# Side-chain recognition between a minibinder and BolA-like protein 3

The target is BolA-like protein 3, a small mitochondrial protein involved in the maturation of iron–sulfur proteins. Its partner here is a minibinder of 73 residues.

Target sequence: MSWVIRLLRKSGILLLSRTRNFASGTDGEIKITQILKEKFPLASSVKVVDISGGCGAMYEIHIESEEFKEKKIVQQHQMINQALENEIKDMHGLRIFTSVPKR

Starting binder sequence: MQDYYAMMGNFDIHIRFDPKTGKFYFAVFDVKLYDLDNPPDELPFYKVSELYLFSEDIRNFILENIAFIKSQQ

The predicted pose of the binder on its target:
């Protein structure tokens, strides 16, 4: 199915959708992951999952970083809100799971 | 107790579920209104019956997340 649609390159939007299916994750998942890795360079783990069926309306974020050490949970969440301030405007919302590495 | 965290715009929402009683509680924190150099040690928790104290968009978002948490049990 997907490779047949690549041959029908009459619609740039359709082709763009198929190339995203070829890469890991949705475009939104990839973008948000990249922003979080950039803003939290000491993060040991970053996972971003679109939980809105690929629509980009709702994400679940798991992030483990030393940058959260000795911070209260609301401070950790504020750091994420600040990092994603331009992206959150376009979301319905997100679910957040933060942790500090054991080491 | 089980703790869940969600965010809608500037609102950091903490939902607490007690599986023994089946009851839910919640706290709402506006990240723009507080000085995070000295955050509160504890936010007040509300019962679901107190959702009327909050705006419609906050109420709906909390209810959506409660429904999600129930579906995971």

The site on the target combines a helical face, bearing I73, V74, Q75, H77, Q78 and N81, with a strand running from G93 to I96. Around them lie M58, K72, I88 and H92. The structures and binding effects described here are plausible estimates from computer modelling, and none has been measured.

In the starting design, Y5 and M7 on the binder's first strand pair with the backbone of the target strand. Binder loop residues meet the helical face, while the binder's helix lies against target M58, H92, G93 and R95. Each design is compared with the baseline, the highest-ranked sequence up to that point, and all mutations are in the binder.

## A6Q/V31R

Binder A6 rests against target R95, while binder V31 touches target N81 and makes a backbone hydrogen bond to Q78. With A6Q/V31R, the binder is predicted to bind the target far less avidly. No reliable arrangement of the complex emerges, so contacts cannot explain the result. Crowding by either longer side chain is one possibility. The starting design remains the baseline.

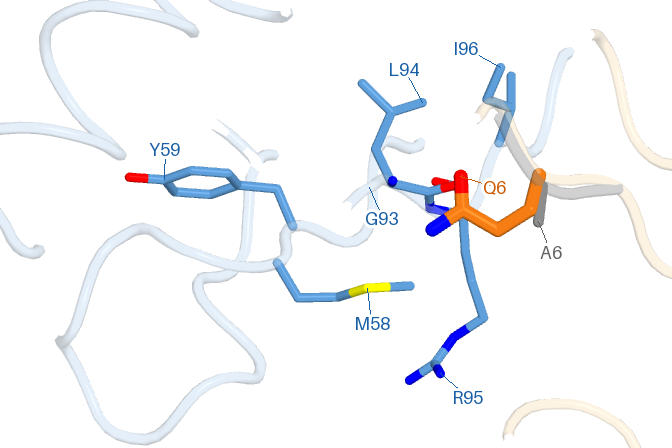
A6Q superposed on the earlier pose near target L94, R95 and I96, with the old side chain gray, the new one orange and target residues blue. Each close-up shows one of several predicted models, with close polar atoms joined by dashes; the discussion ignores those that don't recur across predictions.

## N65E

N65, on the binder's helix, only grazes target M58 and R95. The N65E variant, set against the baseline, is predicted to be a stronger binder. The glutamate lies along target R95 and forms a salt bridge with it, although binder A6 loses its contact with that arginine. Charge pairing probably accounts for the gain, and N65E is carried forward.

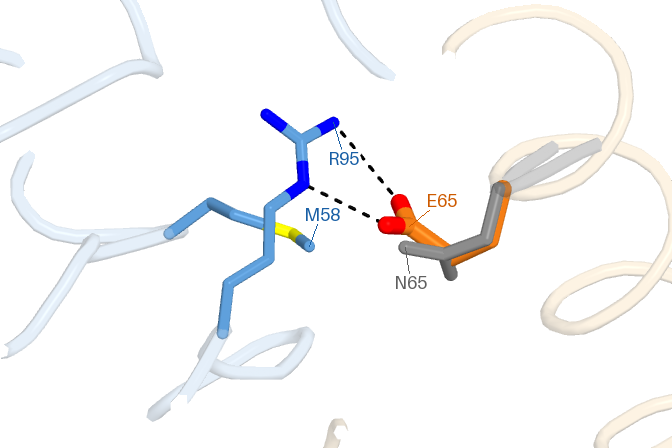
N65E beside target M58 and R95.

## M7A

Binder M7 nestles among target H77, N81, L94 and I96, and its backbone pairs with that of L94. For the M7A variant, the predicted affinity declines sharply. Alanine keeps the pairing but touches only L94. Binder G9 also loses its backbone hydrogen bond to target N81, and binder D12 parts from target H77. The methionine appears both to fill space and to support neighboring contacts.

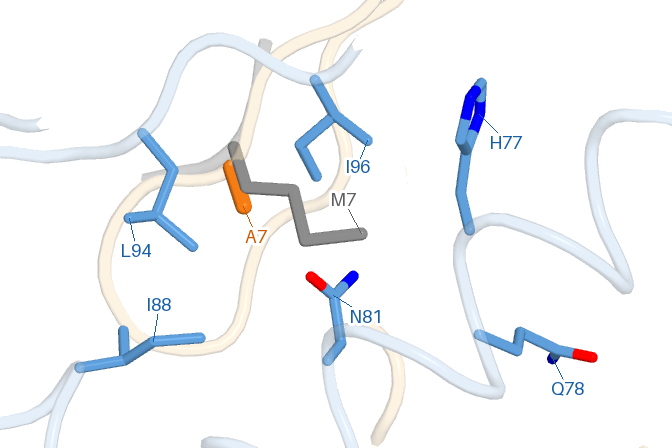
M7A among target H77, N81, L94 and I96.

## M7T

Threonine, short and polar, replaces the same methionine between the target's helix and strand. With M7T, the binder is expected to bind less avidly. T7 hydrogen-bonds to target N81 and touches I88 and L94, yet the same contacts of binder G9 and D12 disappear. The new hydrogen bond may offer partial compensation for the missing nonpolar bulk.

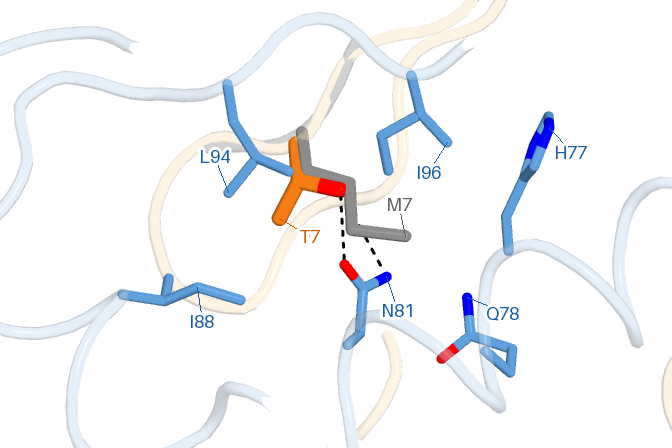
M7T with target N81, I88 and L94.

## F68L

F68, on the binder's helix, leans against target R95. Compared with the baseline, the F68L variant is modelled as a weaker binder. Leucine still reaches R95, so the difference may lie in the quality of the contact: an aromatic ring offers arginine a flat surface and a cation–π interaction, which leucine cannot supply.

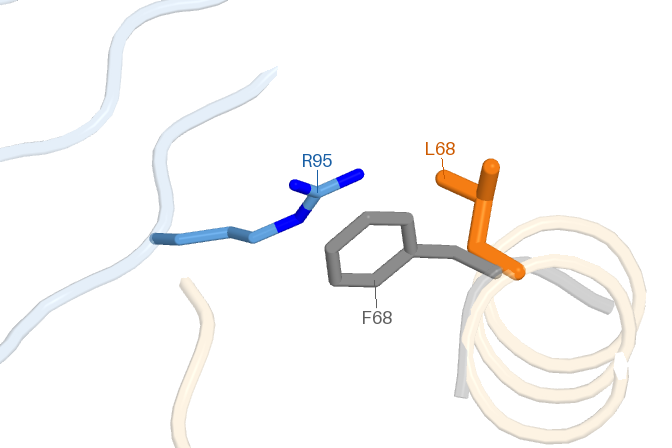
F68L next to target R95.

## Y5N/E65A

Binder Y5 covers target I73 and H77 and pairs with the backbone of I96, while binder E65 holds the salt bridge to target R95. For the Y5N/E65A variant, the computed affinity falls steeply. The binder shifts on the target, with N5 retaining H77 and the pairing but losing I73, and A65 touching target W3 instead of R95. Either loss could be costly, and their shares cannot be separated.

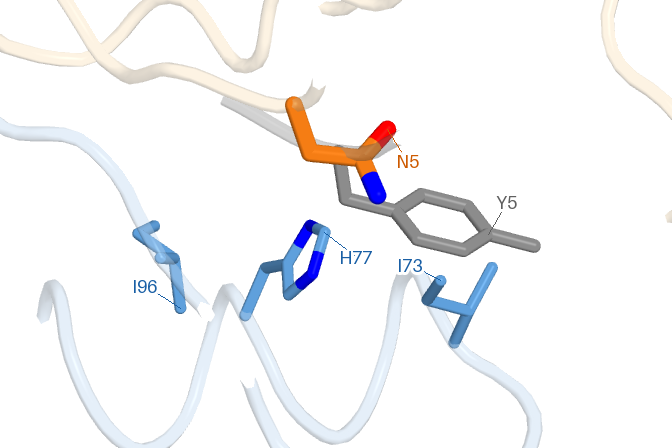
Y5N with target I73, H77 and I96.

## M7V/E64I

This design alters binder M7, between the target's helix and strand, and binder E64, which hydrogen-bonds to target H92. With M7V/E64I, the binder is expected to hold the target much less tightly. Valine keeps the strand pairing but packs only against target I96, isoleucine finds no lasting partner, and the bond from binder G9 to target N81 is lost. Both mutations may contribute.

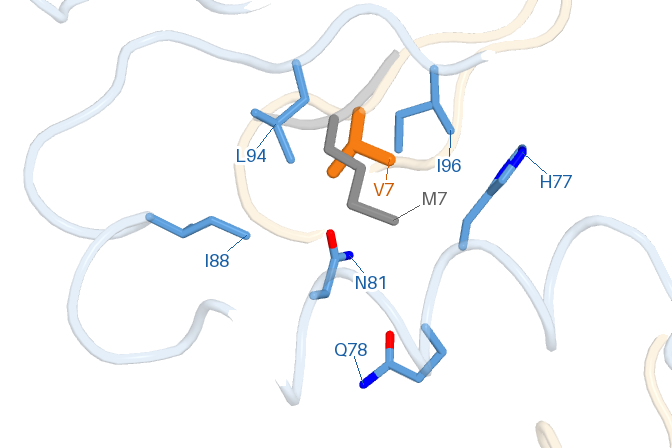
M7V among target H77, N81, L94 and I96.

## D37H

Binder D37 sits in a loop, just brushing target Q75. Set against the baseline, the D37H variant is predicted to be a roughly equivalent binder. Histidine makes no persistent contact with the target, which suggests a peripheral position. The baseline still carries N65E alone.

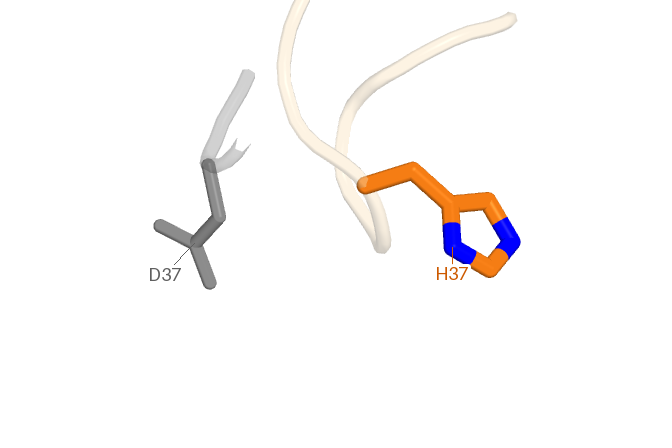
D37H, with the old binder superposed on the new pose and no target residue near enough to draw.

## M7S/D12L

Binder M7 and D12 both touch target H77, with D12 contributing a hydrogen bond from the second strand. For the M7S/D12L variant, the modelled affinity declines. Serine keeps the backbone pairing and hydrogen-bonds to target N81 but loses methionine's packing, while leucine lies against target H77 and Q78. Binder G9 loses its bond to N81, and binder P39 leaves target K72. Lost packing at position 7 is a likely cause, though this pair does not isolate it.

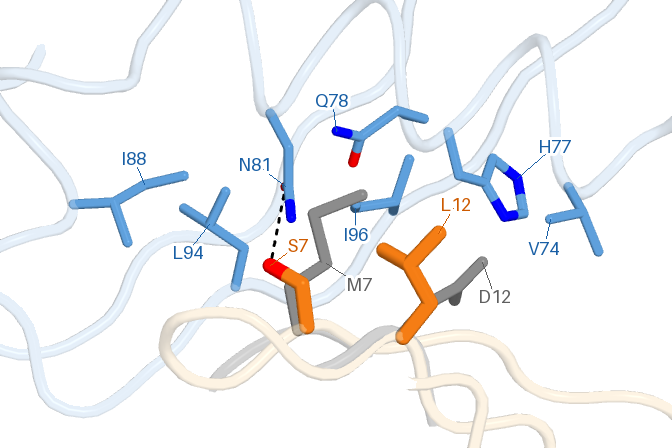
M7S/D12L with target H77, Q78, N81 and L94.

## Y5Q/N10Y

Binder Y5 lies over target I73 and H77, whereas binder N10, in a loop, scarcely reaches target N81. With Y5Q/N10Y, binding is expected to be far less avid. Glutamine preserves the H77 contact and backbone pairing but loses I73, and Y10 remains marginal. The earlier Y5N also loses I73, which points toward position 5, although both designs include a second mutation.

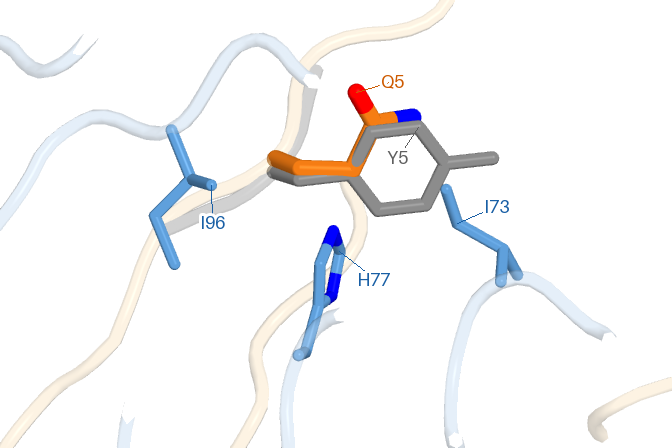
Y5Q beside target I73, H77 and I96.

## F29V

F29, on the binder's third strand, presses against target V74. The F29V variant is computed to be a stronger binder than the baseline. Valine itself hardly reaches V74, but binder L43 now packs there. Removing the bulky ring may let the surrounding surface settle more comfortably against the target helix. The baseline becomes N65E/F29V.

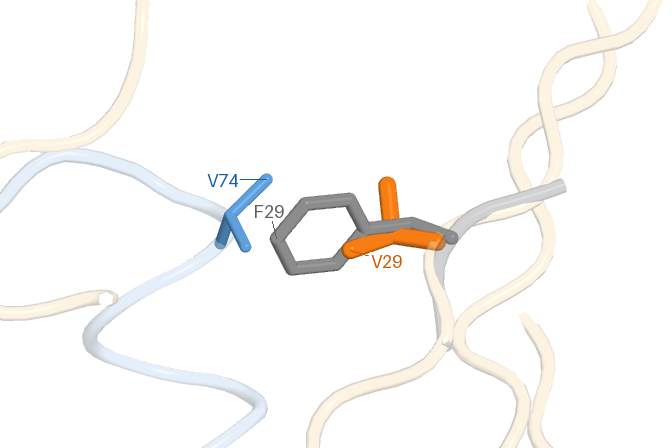
F29V near target V74.

## Y5H

Histidine takes the place of binder Y5, the ring that covers target I73 and H77. For the Y5H variant, the predicted affinity holds about steady. Both contacts and the backbone pairing survive. Binder V29 and Y34 gain contact with target V74, while binder P39 leaves target Q75. A smaller aromatic ring seems sufficient here, but the baseline keeps tyrosine.

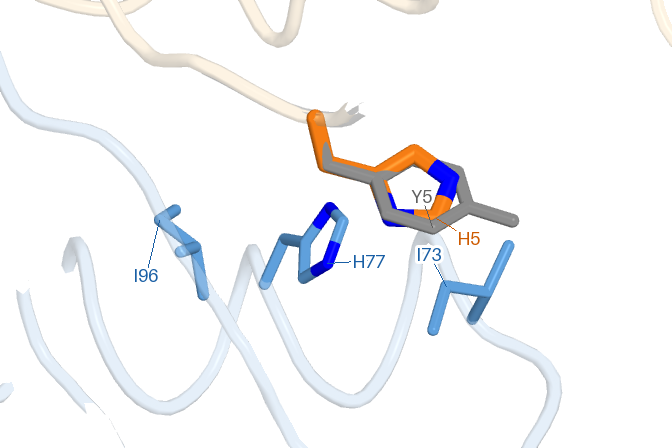
Y5H with target I73, H77 and I96, the old binder superposed on the new pose.

## F68L on the N65E/F29V baseline

Leucine again replaces binder F68 against target R95, now with F29V present. With F68L, the binder is predicted to bind less avidly. L68 still touches R95. Elsewhere, binder V29 and Y34 replace L36 against target V74, and binder V31 gains packing with target Q78. A similar result in two backgrounds strengthens the inference that R95 prefers an aromatic neighbor.

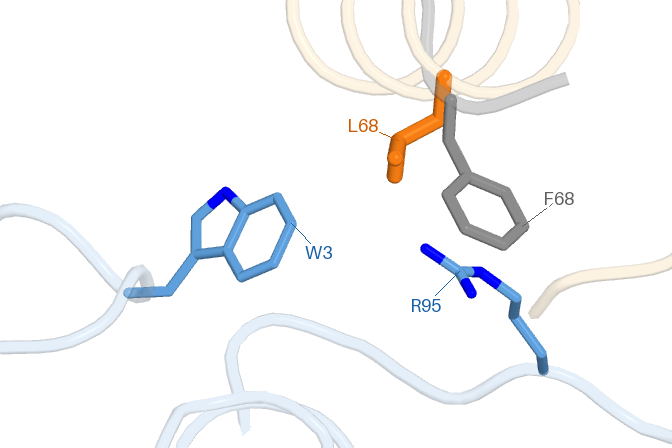
F68L with target W3 and R95.

## H14N

H14, on the binder's second strand, lies at the fringe of target I73, V74 and H77. Relative to the baseline, the H14N variant is modelled as an approximately equal binder. Asparagine has no stable target contact, and binder V31 gains packing with target Q78. The histidine's glancing contacts probably contribute little, and the mutation is not retained.

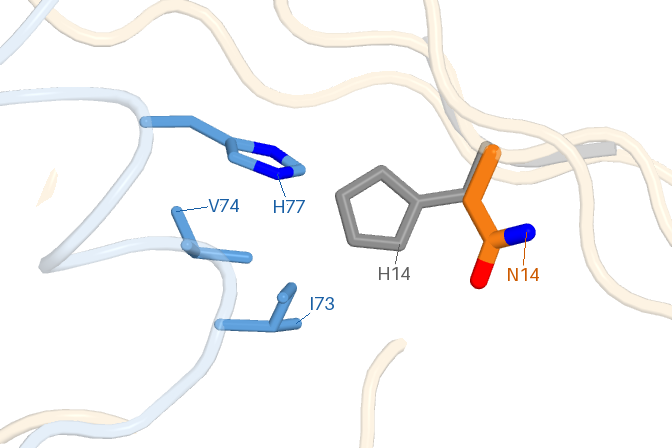
H14N near target I73, V74 and H77.

## Y5M

A flexible methionine replaces the ring of binder Y5 against target I73 and H77. For the Y5M variant, the computed affinity drops. Both contacts and the backbone pairing persist, and nearby packing rearranges, with binder M7 reaching target I88 and binder L36 leaving target V74. The contacts give no clear explanation, but the tolerance of histidine suggests that a flat, rigid ring matters.

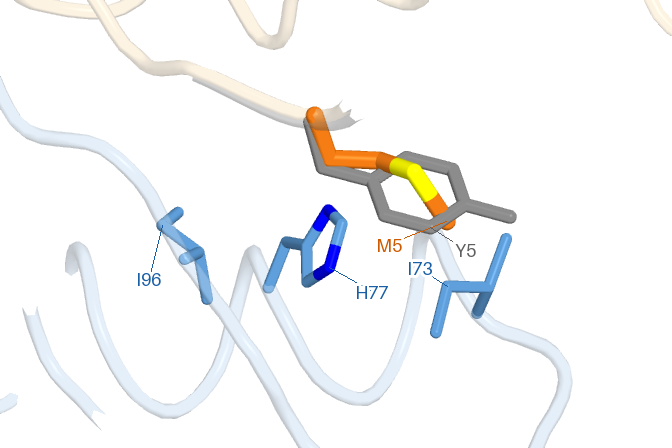
Y5M against target I73, H77 and I96.

## M7W

Tryptophan enlarges binder residue 7, where methionine meets target H77, N81, L94 and I96. With M7W, the binder is predicted to bind less tightly. The ring reaches all the same residues, but amid shifts in loop packing, target N81 loses its hydrogen bond with binder G9 and its contact with binder V31. Since smaller residues also fare worse, methionine's slender, adaptable shape probably counts for more than bulk alone.

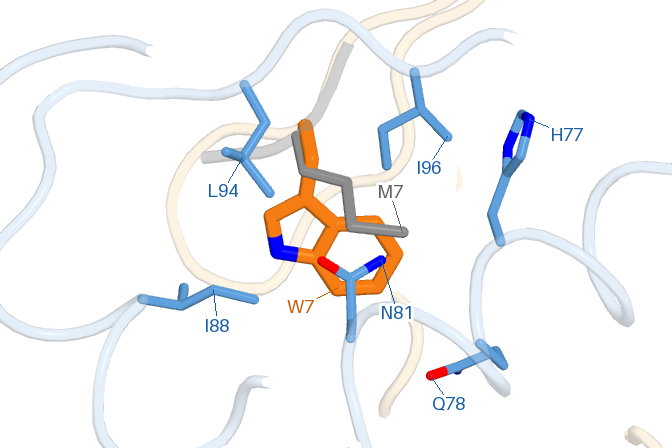
M7W among target H77, N81, L94 and I96.

## V31L/L36P

In the baseline, binder loop residue V31 touches target N81, while binder L36 rests on target V74 and Q78 and makes a backbone hydrogen bond to Q75. Set against that baseline, the V31L/L36P variant is predicted to be a stronger binder.

L31 packs against target Q78 and N81, P36 against Q75, and binder Y34 against V74 and Q75. Both L31 and Y34 form backbone hydrogen bonds to Q78. These gains appear to outweigh the loss of L36's interactions, of binder M7 and P39 contacts with target I96 and Q75 respectively, and of the salt bridge from binder D41 to target K72. Leucine's reach and proline's rigidity may seat the loop better, but neither can be credited alone. Both are kept.

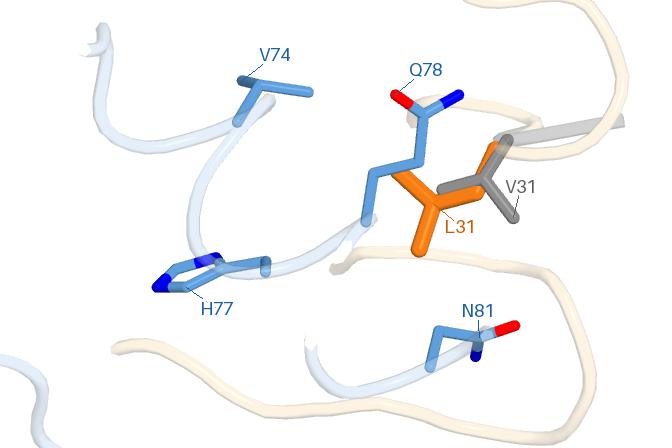
V31L with target V74, H77, Q78 and N81.

## What the target asks of a binder

The best design overall is N65E/F29V/V31L/L36P. It is predicted to bind far better than the starting design, and its interface is modelled with confidence.

Final binder sequence: MQDYYAMMGNFDIHIRFDPKTGKFYFAVVDLKLYDPDNPPDELPFYKVSELYLFSEDIRNFILEEIAFIKSQQ

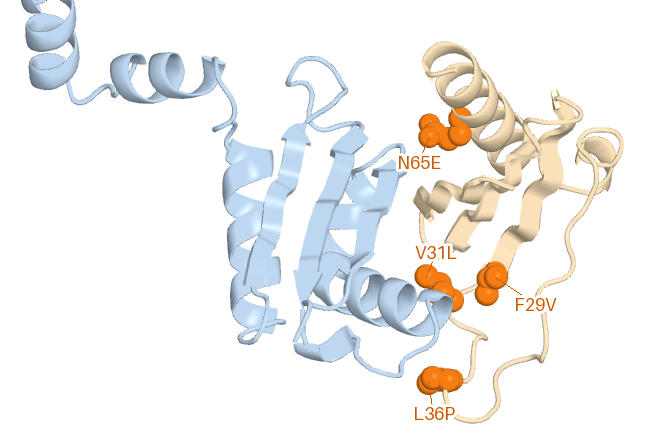
The whole final complex, with the target pale blue, the binder pale orange and side chains that differ from the start as orange spheres.

The predictions favor a binder strand that pairs with target L94 and I96 and carries well-fitted side chains. Binder position 5 is best served by an aromatic ring, tyrosine or histidine, over target I73 and H77. Position 7 favors methionine: every replacement tried there loses the bond between binder G9 and target N81, even though the strand pairing survives.

On the binder's helix, the favored partners for target R95 are glutamate at 65 and phenylalanine at 68. Against the target's helical face, the models prefer valine to phenylalanine at binder position 29, along with the L31/P36 combination that accompanies close packing by Y34. Binder positions 14 and 37 tolerate the mutations tried.

The predictions argue against shortening or enlarging binder M7, removing the ring at position 5 or 68, and introducing A6Q/V31R together. At positions 5, 7 and 68, a replacement can touch the same target residues and still lower the predicted affinity, so the shape and chemistry of each contact deserve as much attention as its presence.